Client: What surface does this minibinder cover on its target, a DUF2383 domain-containing protein from Methylococcaceae?

Target: MRNFEQVKDVLDHGKALHDQIRNYYETLKQQADNSQIRLKMALDYLSRHEDEQKEMLERFEENARSAILDTWLQFAPSDHVEELLANAAPRPDMTVDEVVKMACAFDDALVTLYKEAAAEMDDPKARDVFNNLAEASEKEKQRIIRDTQQMLHEI

Starting binder: SSIERLEKLFDKVIDALENKESPDKIQELAEEFFKEAEKVKGSDDLSFFDFFFIFQKYVQEILSQ

Folding the sequences together gives this model.
Amino acid sequence: MRNFEQVKDVLDHGKALHDQIRNYYETLKQQADNSQIRLKMALDYLSRHEDEQKEMLERFEENARSAILDTWLQFAPSDHVEELLANAAPRPDMTVDEVVKMACAFDDALVTLYKEAAAEMDDPKARDVFNNLAEASEKEKQRIIRDTQQMLHEI
Amino acid sequence: SSIERLEKLFDKVIDALENKESPDKIQELAEEFFKEAEKVKGSDDLSFFDFFFIFQKYVQEILSQ
Repeated sequence: MRNFEQVKDVLDHGKALHDQIRNYYETLKQQADNSQIRLKMALDYLSRHEDEQKEMLERFEENARSAILDTWLQFAPSDHVEELLANAAPRPDMTVDEVVKMACAFDDALVTLYKEAAAEMDDPKARDVFNNLAEASEKEKQRIIRDTQQMLHEI
Repeated sequence: SSIERLEKLFDKVIDALENKESPDKIQELAEEFFKEAEKVKGSDDLSFFDFFFIFQKYVQEILSQ
């Protein structure tokens, strides 16, 4: 169903998605055996990553001009993140590789979401907001890959 | 390299924690890791130091039991 939305509504949606992703990591952490310290550390790292992304969106909304935040767009957001969460049943035997792959998939879904929002913007300043968010999500994916590979390497 | 040595020390502490080695052994290995980590402190990779703080939390929790 098509709705008129403002830029701020897309940003609020992004913050809610980061909360949902964080809760998924926290659920996995609670289910993990106490001996799975590497997995628990990776989940703590990923949970912190989601908080940082949510805080970035909060700071942008606090500091952005109302003219940008109130800009209208016709956007029905894709459900890629929600679909990933619905299909990702938490398991106590999750590996670090599986969790990192899920984290990358969440970031790819966010890149898609923000690129779709950018495509619906006629205003170049509002379009830049979403293109910058897509770029930030891609950079965070690369950071996750780098950081988790370094810390999980045995040799 | 300093990063390679740090990664090896990290693995040793994690293995000791997972194998439930004595608190004295875990503390000795953790101190060696943190000493080596100080050599890379202030470099240009802040993301690595996020894992450092998380790691420190887990070591302190285990040693305080």

Consultant: It covers two helical stretches and their adjoining loops, where hydrophobic side chains lie among charged ones. Every structure and outcome here is computed, not measured, with each effect reflecting how a model rates the predicted interface. Each trial mutates the best binder so far, called the reference.

Client: What comes of I to N at position 14, in helix 1, with F to V at position 51, in helix 3?

Consultant: The design ranks lower than the start, which remains the reference. Both mutations remove hydrophobic surface, but neither design has a reliable placement on the target, so contacts cannot supply a reason.

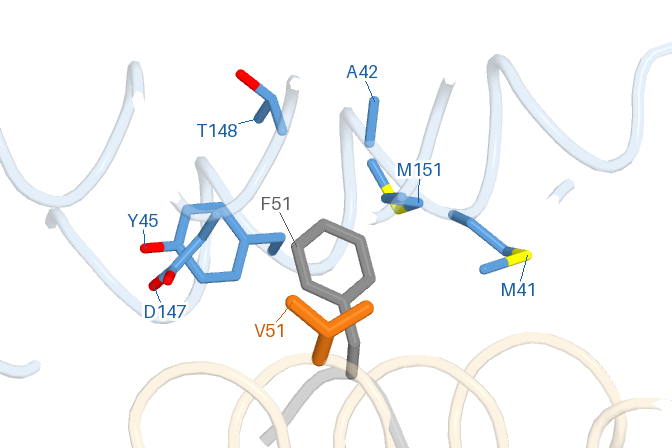
F to V at position 51 near target Y45, D147 and M151, with the old side chain gray, the new one orange and target residues blue. Only one of the repeated predictions is pictured each time, with dashes for its possible hydrogen bonds; the description keeps to bonds found in a majority of the models.

Client: And D to T at position 15 with Y to F at position 58?

Consultant: Computed binding goes down. Helix 1 loses a charge and helix 3 a hydroxyl, though the docking is too uncertain to show which matters.

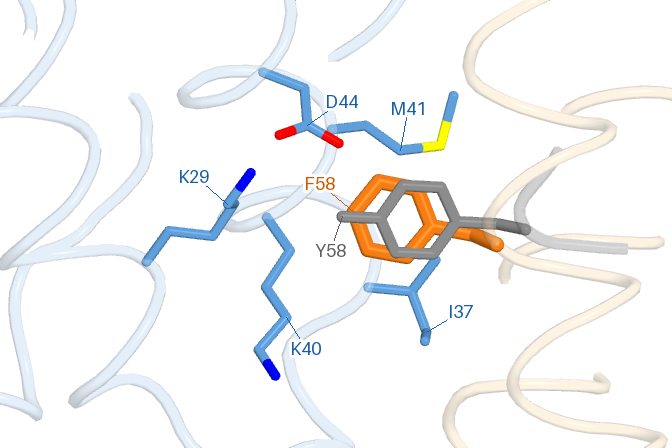
Y to F at position 58, with target K40, M41 and D44.

Client: What about D to N at position 11 and D to E at position 50?

Consultant: The ranking is about the same, so neither is kept. One acid becomes neutral and the other grows longer, while the binder still lacks a dependable position.

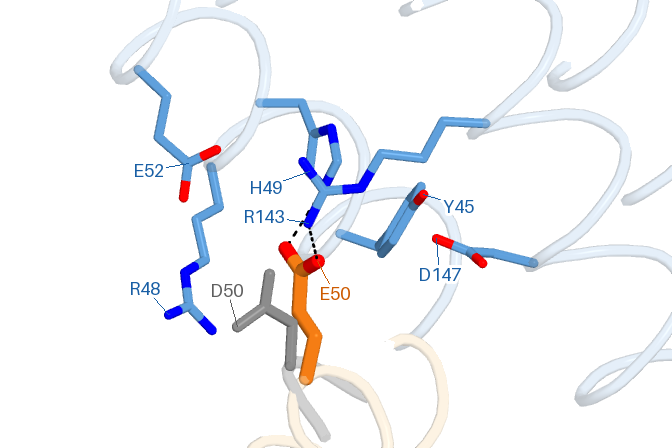
D to E at position 50, with target Y45, R48 and R143.

Client: S to A at position 47, together with K to Q at position 57?

Consultant: The predicted effect is neutral, and the reference stands. Removing a hydroxyl and a positive charge from helix 3 leaves the placement unresolved.

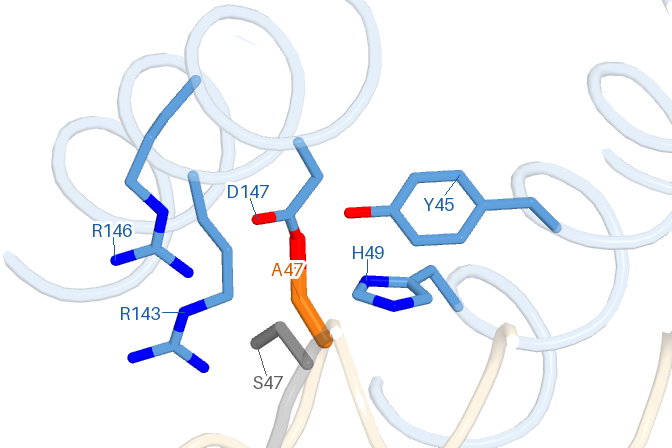
S to A at position 47, with target R143, R146 and D147.

Client: How do D to S at position 11 and Y to L at position 58 fare?

Consultant: They make a poorer predicted binder. An acid and an aromatic ring are gone, but there are no trustworthy contacts to explain the drop.

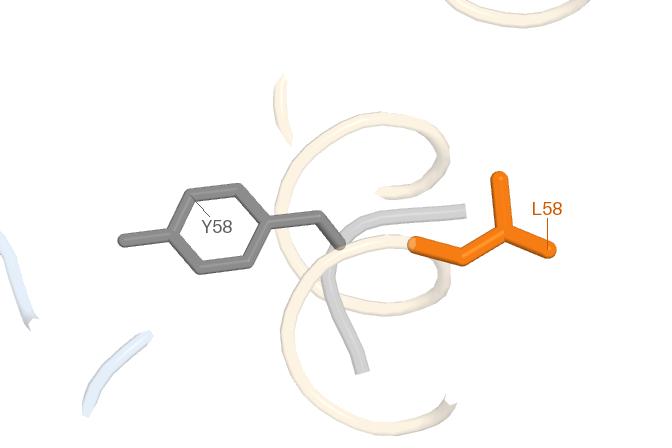
Y to L at position 58, with the old binder overlaid on the new pose and no target residue near enough to draw.

Client: What of F to M at position 10 and E to F at position 18?

Consultant: That pair ranks lower. Helix 1 trades a ring for a flexible chain and an acid for a ring, and how it meets the target remains unclear.

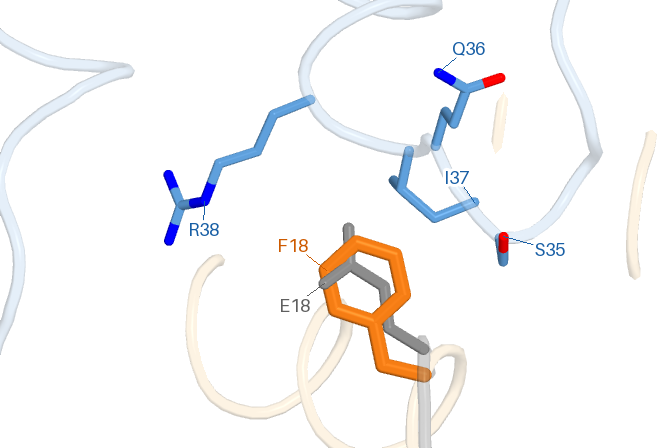
E to F at position 18, with target S35, I37 and R38.

Client: And F to R at position 10 with Y to D at position 58?

Consultant: The predicted effect is negative, so the start is still the reference. Replacing aromatics with charges may cost hydrophobic packing, though no reliable pose confirms it.

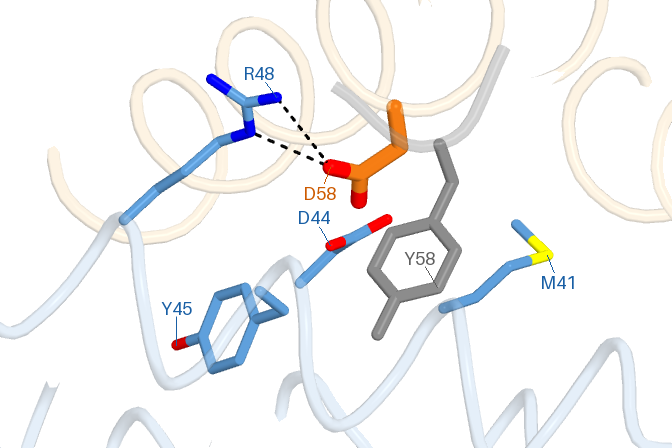
Y to D at position 58 near target M41, D44 and Y45, with the old binder overlaid on the new pose.

Client: What happens with F to M at position 48 and F to L at position 55?

Consultant: Computed binding goes up sharply, and this becomes the reference. The binder now has a credible pose, in which its M48 rests against target M151 and its L55 against target M41. These slimmer helix 3 side chains may fit the target's methionines better than rigid rings do, but they arrive together, so neither can take the credit alone.

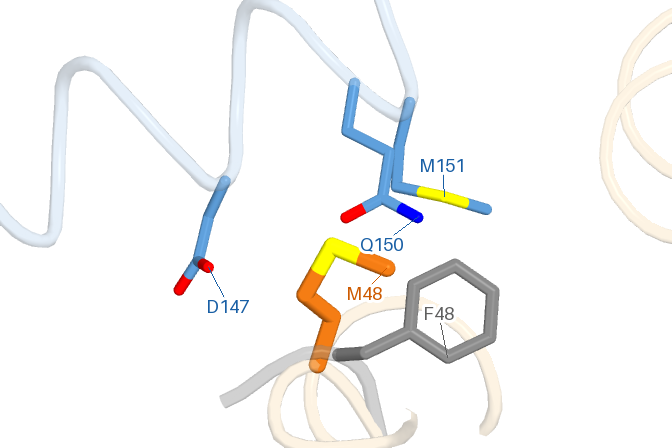
F to M at position 48, with target D147, Q150 and M151.

Client: From there, D to V at position 50 and Y to F at position 58?

Consultant: The design ranks far lower. Valine still touches target Y45 but loses the aspartate's salt bridge to target R48. Phenylalanine still lies against target K40 and M41 but lacks the hydroxyl that hydrogen bonds to D44. The pose also shifts, separating binder M48 from target M151 and binder I54 from target D44. The lost polar links plausibly help hold helix 3 in register.

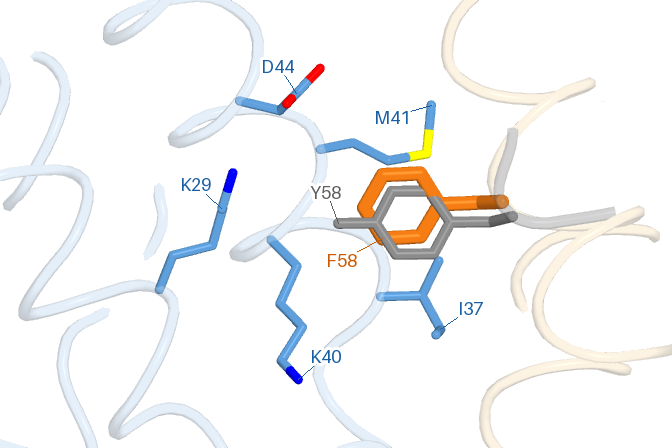
Y to F at position 58, with target K40, M41 and D44.

Client: How about M to N at position 48 with D to L at position 50?

Consultant: This is expected to be a much weaker binder, and its placement becomes uncertain. A polar amide replaces the methionine facing target M151, and a hydrocarbon replaces the acid paired with target R48. Either mismatch could be responsible.

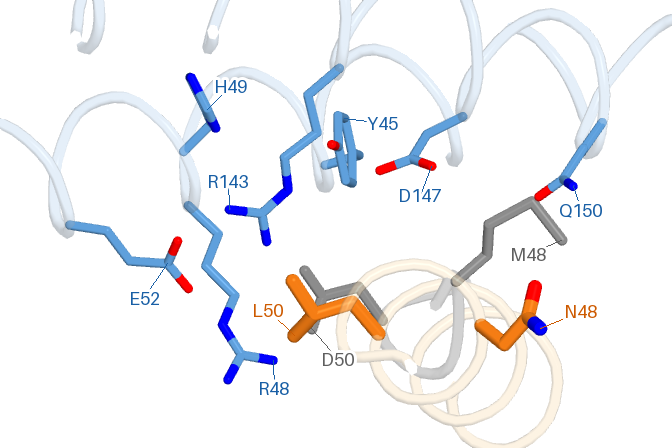
M to N at position 48 and D to L at position 50, with target Y45, R48 and Q150.

Client: And M to E at position 48 with K to R at position 57?

Consultant: The predicted effect is strongly negative. Glutamate only grazes target M151, and binder E7 loses its hydrogen bond to target Q150. Arginine preserves the lysine's salt bridge to target D44, so the likelier cause is putting a charge where methionine makes a hydrophobic contact.

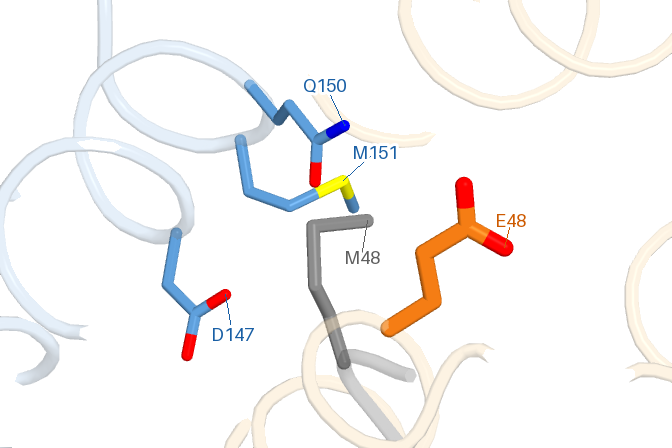
M to E at position 48, with target D147, Q150 and M151.

Client: What do L to F at position 17 and D to A at position 50 do?

Consultant: Computed binding goes down steeply, with no reliable pose left. In the reference, binder L17 sits against target I37, where a ring may be too bulky. Alanine also cannot reproduce the aspartate's salt bridge to target R48.

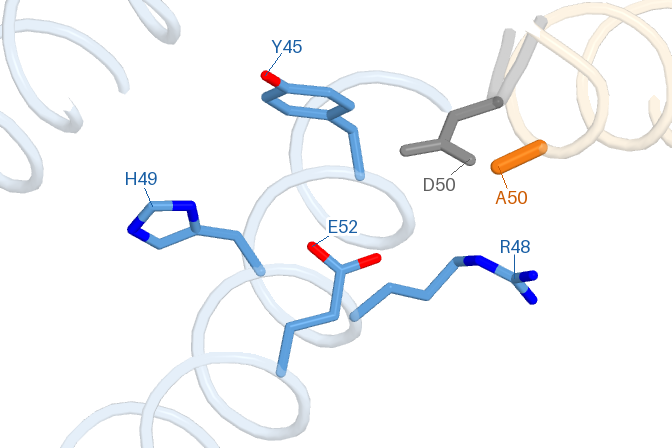
D to A at position 50, with target Y45, R48 and H49.

Client: What about I to V at position 14 and L to I at position 55?

Consultant: The result is a far poorer predicted binder. Position 14 still meets target I37, R38 and M41, and position 55 still meets M41, so their contacts explain little. Elsewhere, hydrogen bonds disappear from binder E7 to target Q150 and from binder E18 to the backbone of target I37. Small differences in size and branching may alter how helix 1 sits.

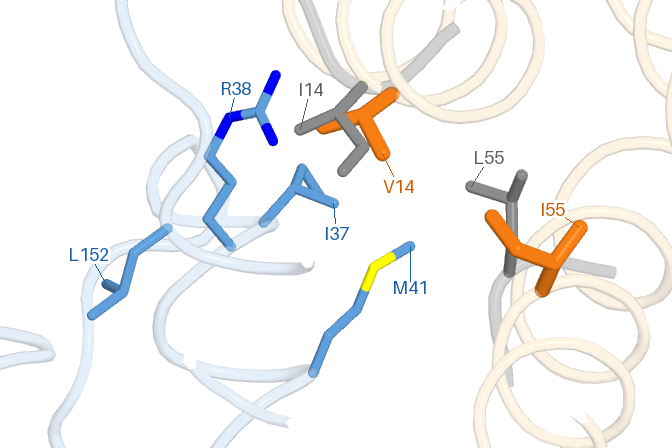
I to V at position 14 and L to I at position 55, with target I37, R38 and M41.

Client: And F to Y at position 10 with I to Y at position 62?

Consultant: This ranks far higher, and both mutations enter the reference. Binder Y10 keeps the ring's contacts with target M41 and M151 and adds a hydrogen bond to the M151 backbone. Binder E18 gains contact with target S35, although binder E7 loses its bond to target Q150 and binder D50 leaves target Y45 and the like-charged E52. Position 62 makes no consistent target contact before or after, so the hydroxyl at 10 is the more visible explanation, but it is not tested alone.

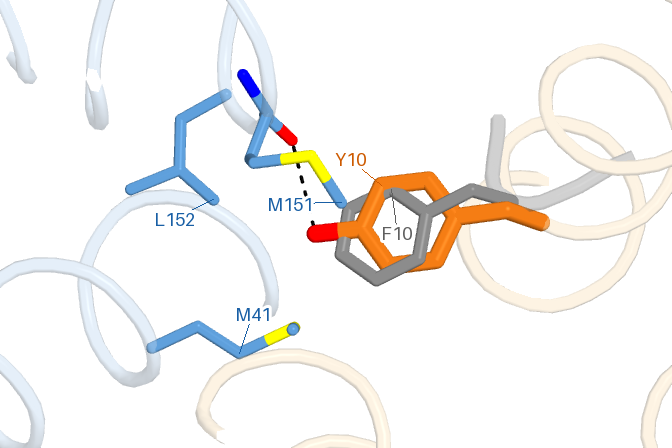
F to Y at position 10, with target M41, M151 and L152.

Client: How do F to K at position 51 and F to I at position 52 compare?

Consultant: They rank far lower. Binder F51 nestles among target Y45, D147, M151 and L152; lysine hydrogen bonds to target Q150 but gives up M151 and L152. Position 52 also loses target M151, binder Y10 loses its backbone bond, and binder I14 parts from target I37. New contacts elsewhere apparently cannot make up for uncovering this hydrophobic patch.

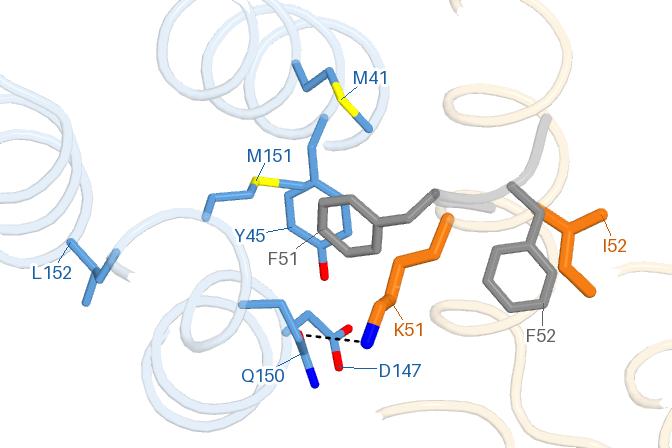
F to K at position 51 and F to I at position 52, with target Y45, M151 and L152.

Client: What of E to Q at position 7 and F to L at position 51?

Consultant: That design is expected to be a weaker binder. Glutamine turns a glancing touch on target Q150 into packing and a backbone hydrogen bond, and leucine keeps the ring's neighbors. However, binder Y10 loses its bond to target M151, and binder E18 loses target S35 and its salt bridge to R38. Either mutation may unsettle helix 1.

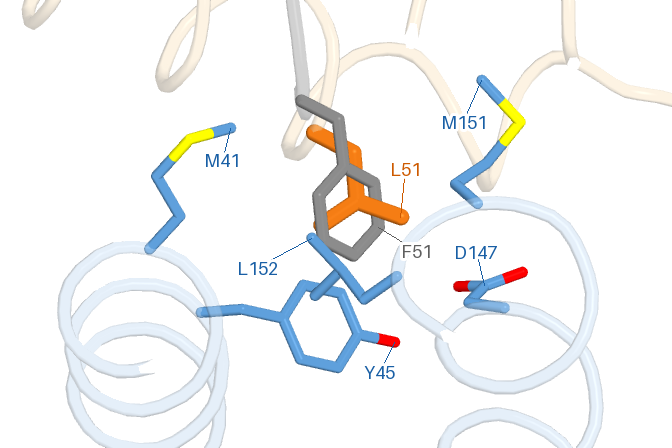
F to L at position 51, with target Y45, D147, M151 and L152.

Client: And F to N at position 52 with Y to I at position 58?

Consultant: Computed binding goes far down, and the placement is no longer dependable. In the reference, binder F52 covers target M151, while binder Y58 lies along target K40, M41 and D44 and hydrogen bonds to D44. Losing both rings probably removes too much support from helix 3.

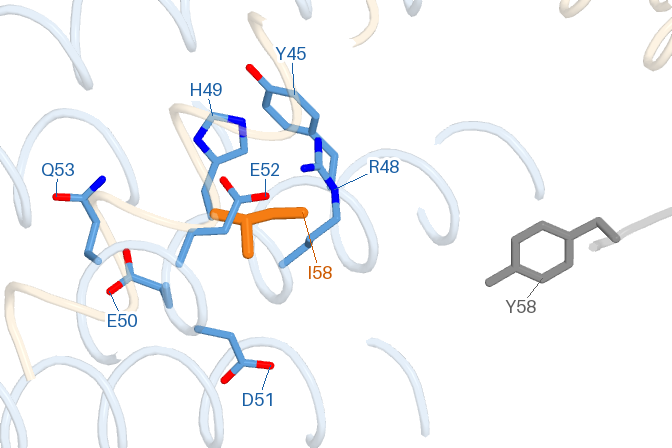
Y to I at position 58, with the variant overlaid on the earlier pose and target Y45, R48 and H49 drawn.

Client: What about E to L at position 7 with D to E at position 50?

Consultant: This is a better predicted binder and becomes the reference. Leucine settles against target M151, whereas the glutamate it replaces only brushes Q150. The longer acid at 50 keeps the salt bridge to target R48, adds one to R143, hydrogen bonds to H49 and touches Y45, though it nears the like-charged D147. Its reach may help, but the same mutation belongs to a neutral pair on the starting design, so any benefit may depend on context or come from the leucine.

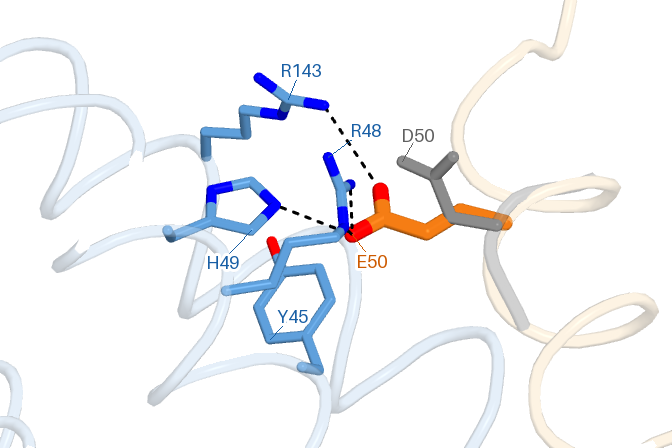
D to E at position 50, with target Y45, R48, H49 and R143.

Client: Which design is best overall?

Consultant: This latest reference, which ranks far higher than the start and has a confidently predicted interface. It carries L7, Y10, M48, E50, L55 and Y62.

Final binder: SSIERLLKLYDKVIDALENKESPDKIQELAEEFFKEAEKVKGSDDLSMFEFFFILQKYVQEYLSQ

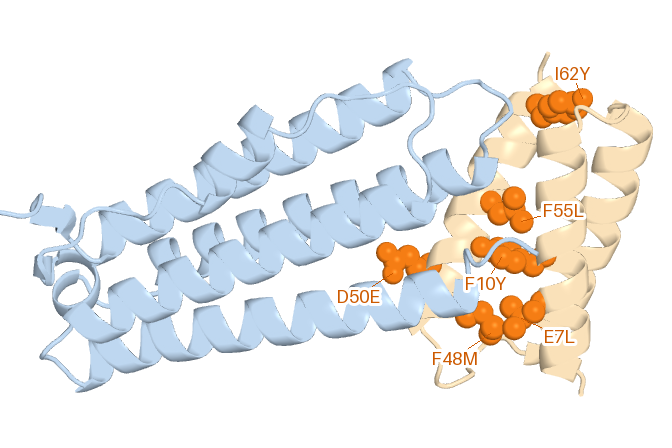
The final complex, with the target pale blue, the binder pale orange and side chains that differ from the start as orange spheres.

Client: So what does this target want from a binder?

Consultant: The predictions favor a closely fitted hydrophobic cover over target M41 and M151: leucines at binder positions 7 and 55, isoleucine at 14, methionine at 48 and phenylalanines at 51 and 52. Binder I54 extends it to target Y45, and binder L17 to target I37. Tyrosines at 10 and 58 combine packing with hydrogen bonds to the target's M151 backbone and D44, respectively.

Around that core, they favor complementary charges: an acid at binder position 50 for target R48, with glutamate also reaching R143, acids at 11, 15 and 18 for target R38, and a base at 57 for target D44.

Because the mutations come in pairs, these preferences are inferences. The predictions argue against polar or charged residues at 48, 51 and 52, hydrophobic ones at 50, and replacing the tyrosine at 58. Even conservative swaps at 14 and 55 call for caution.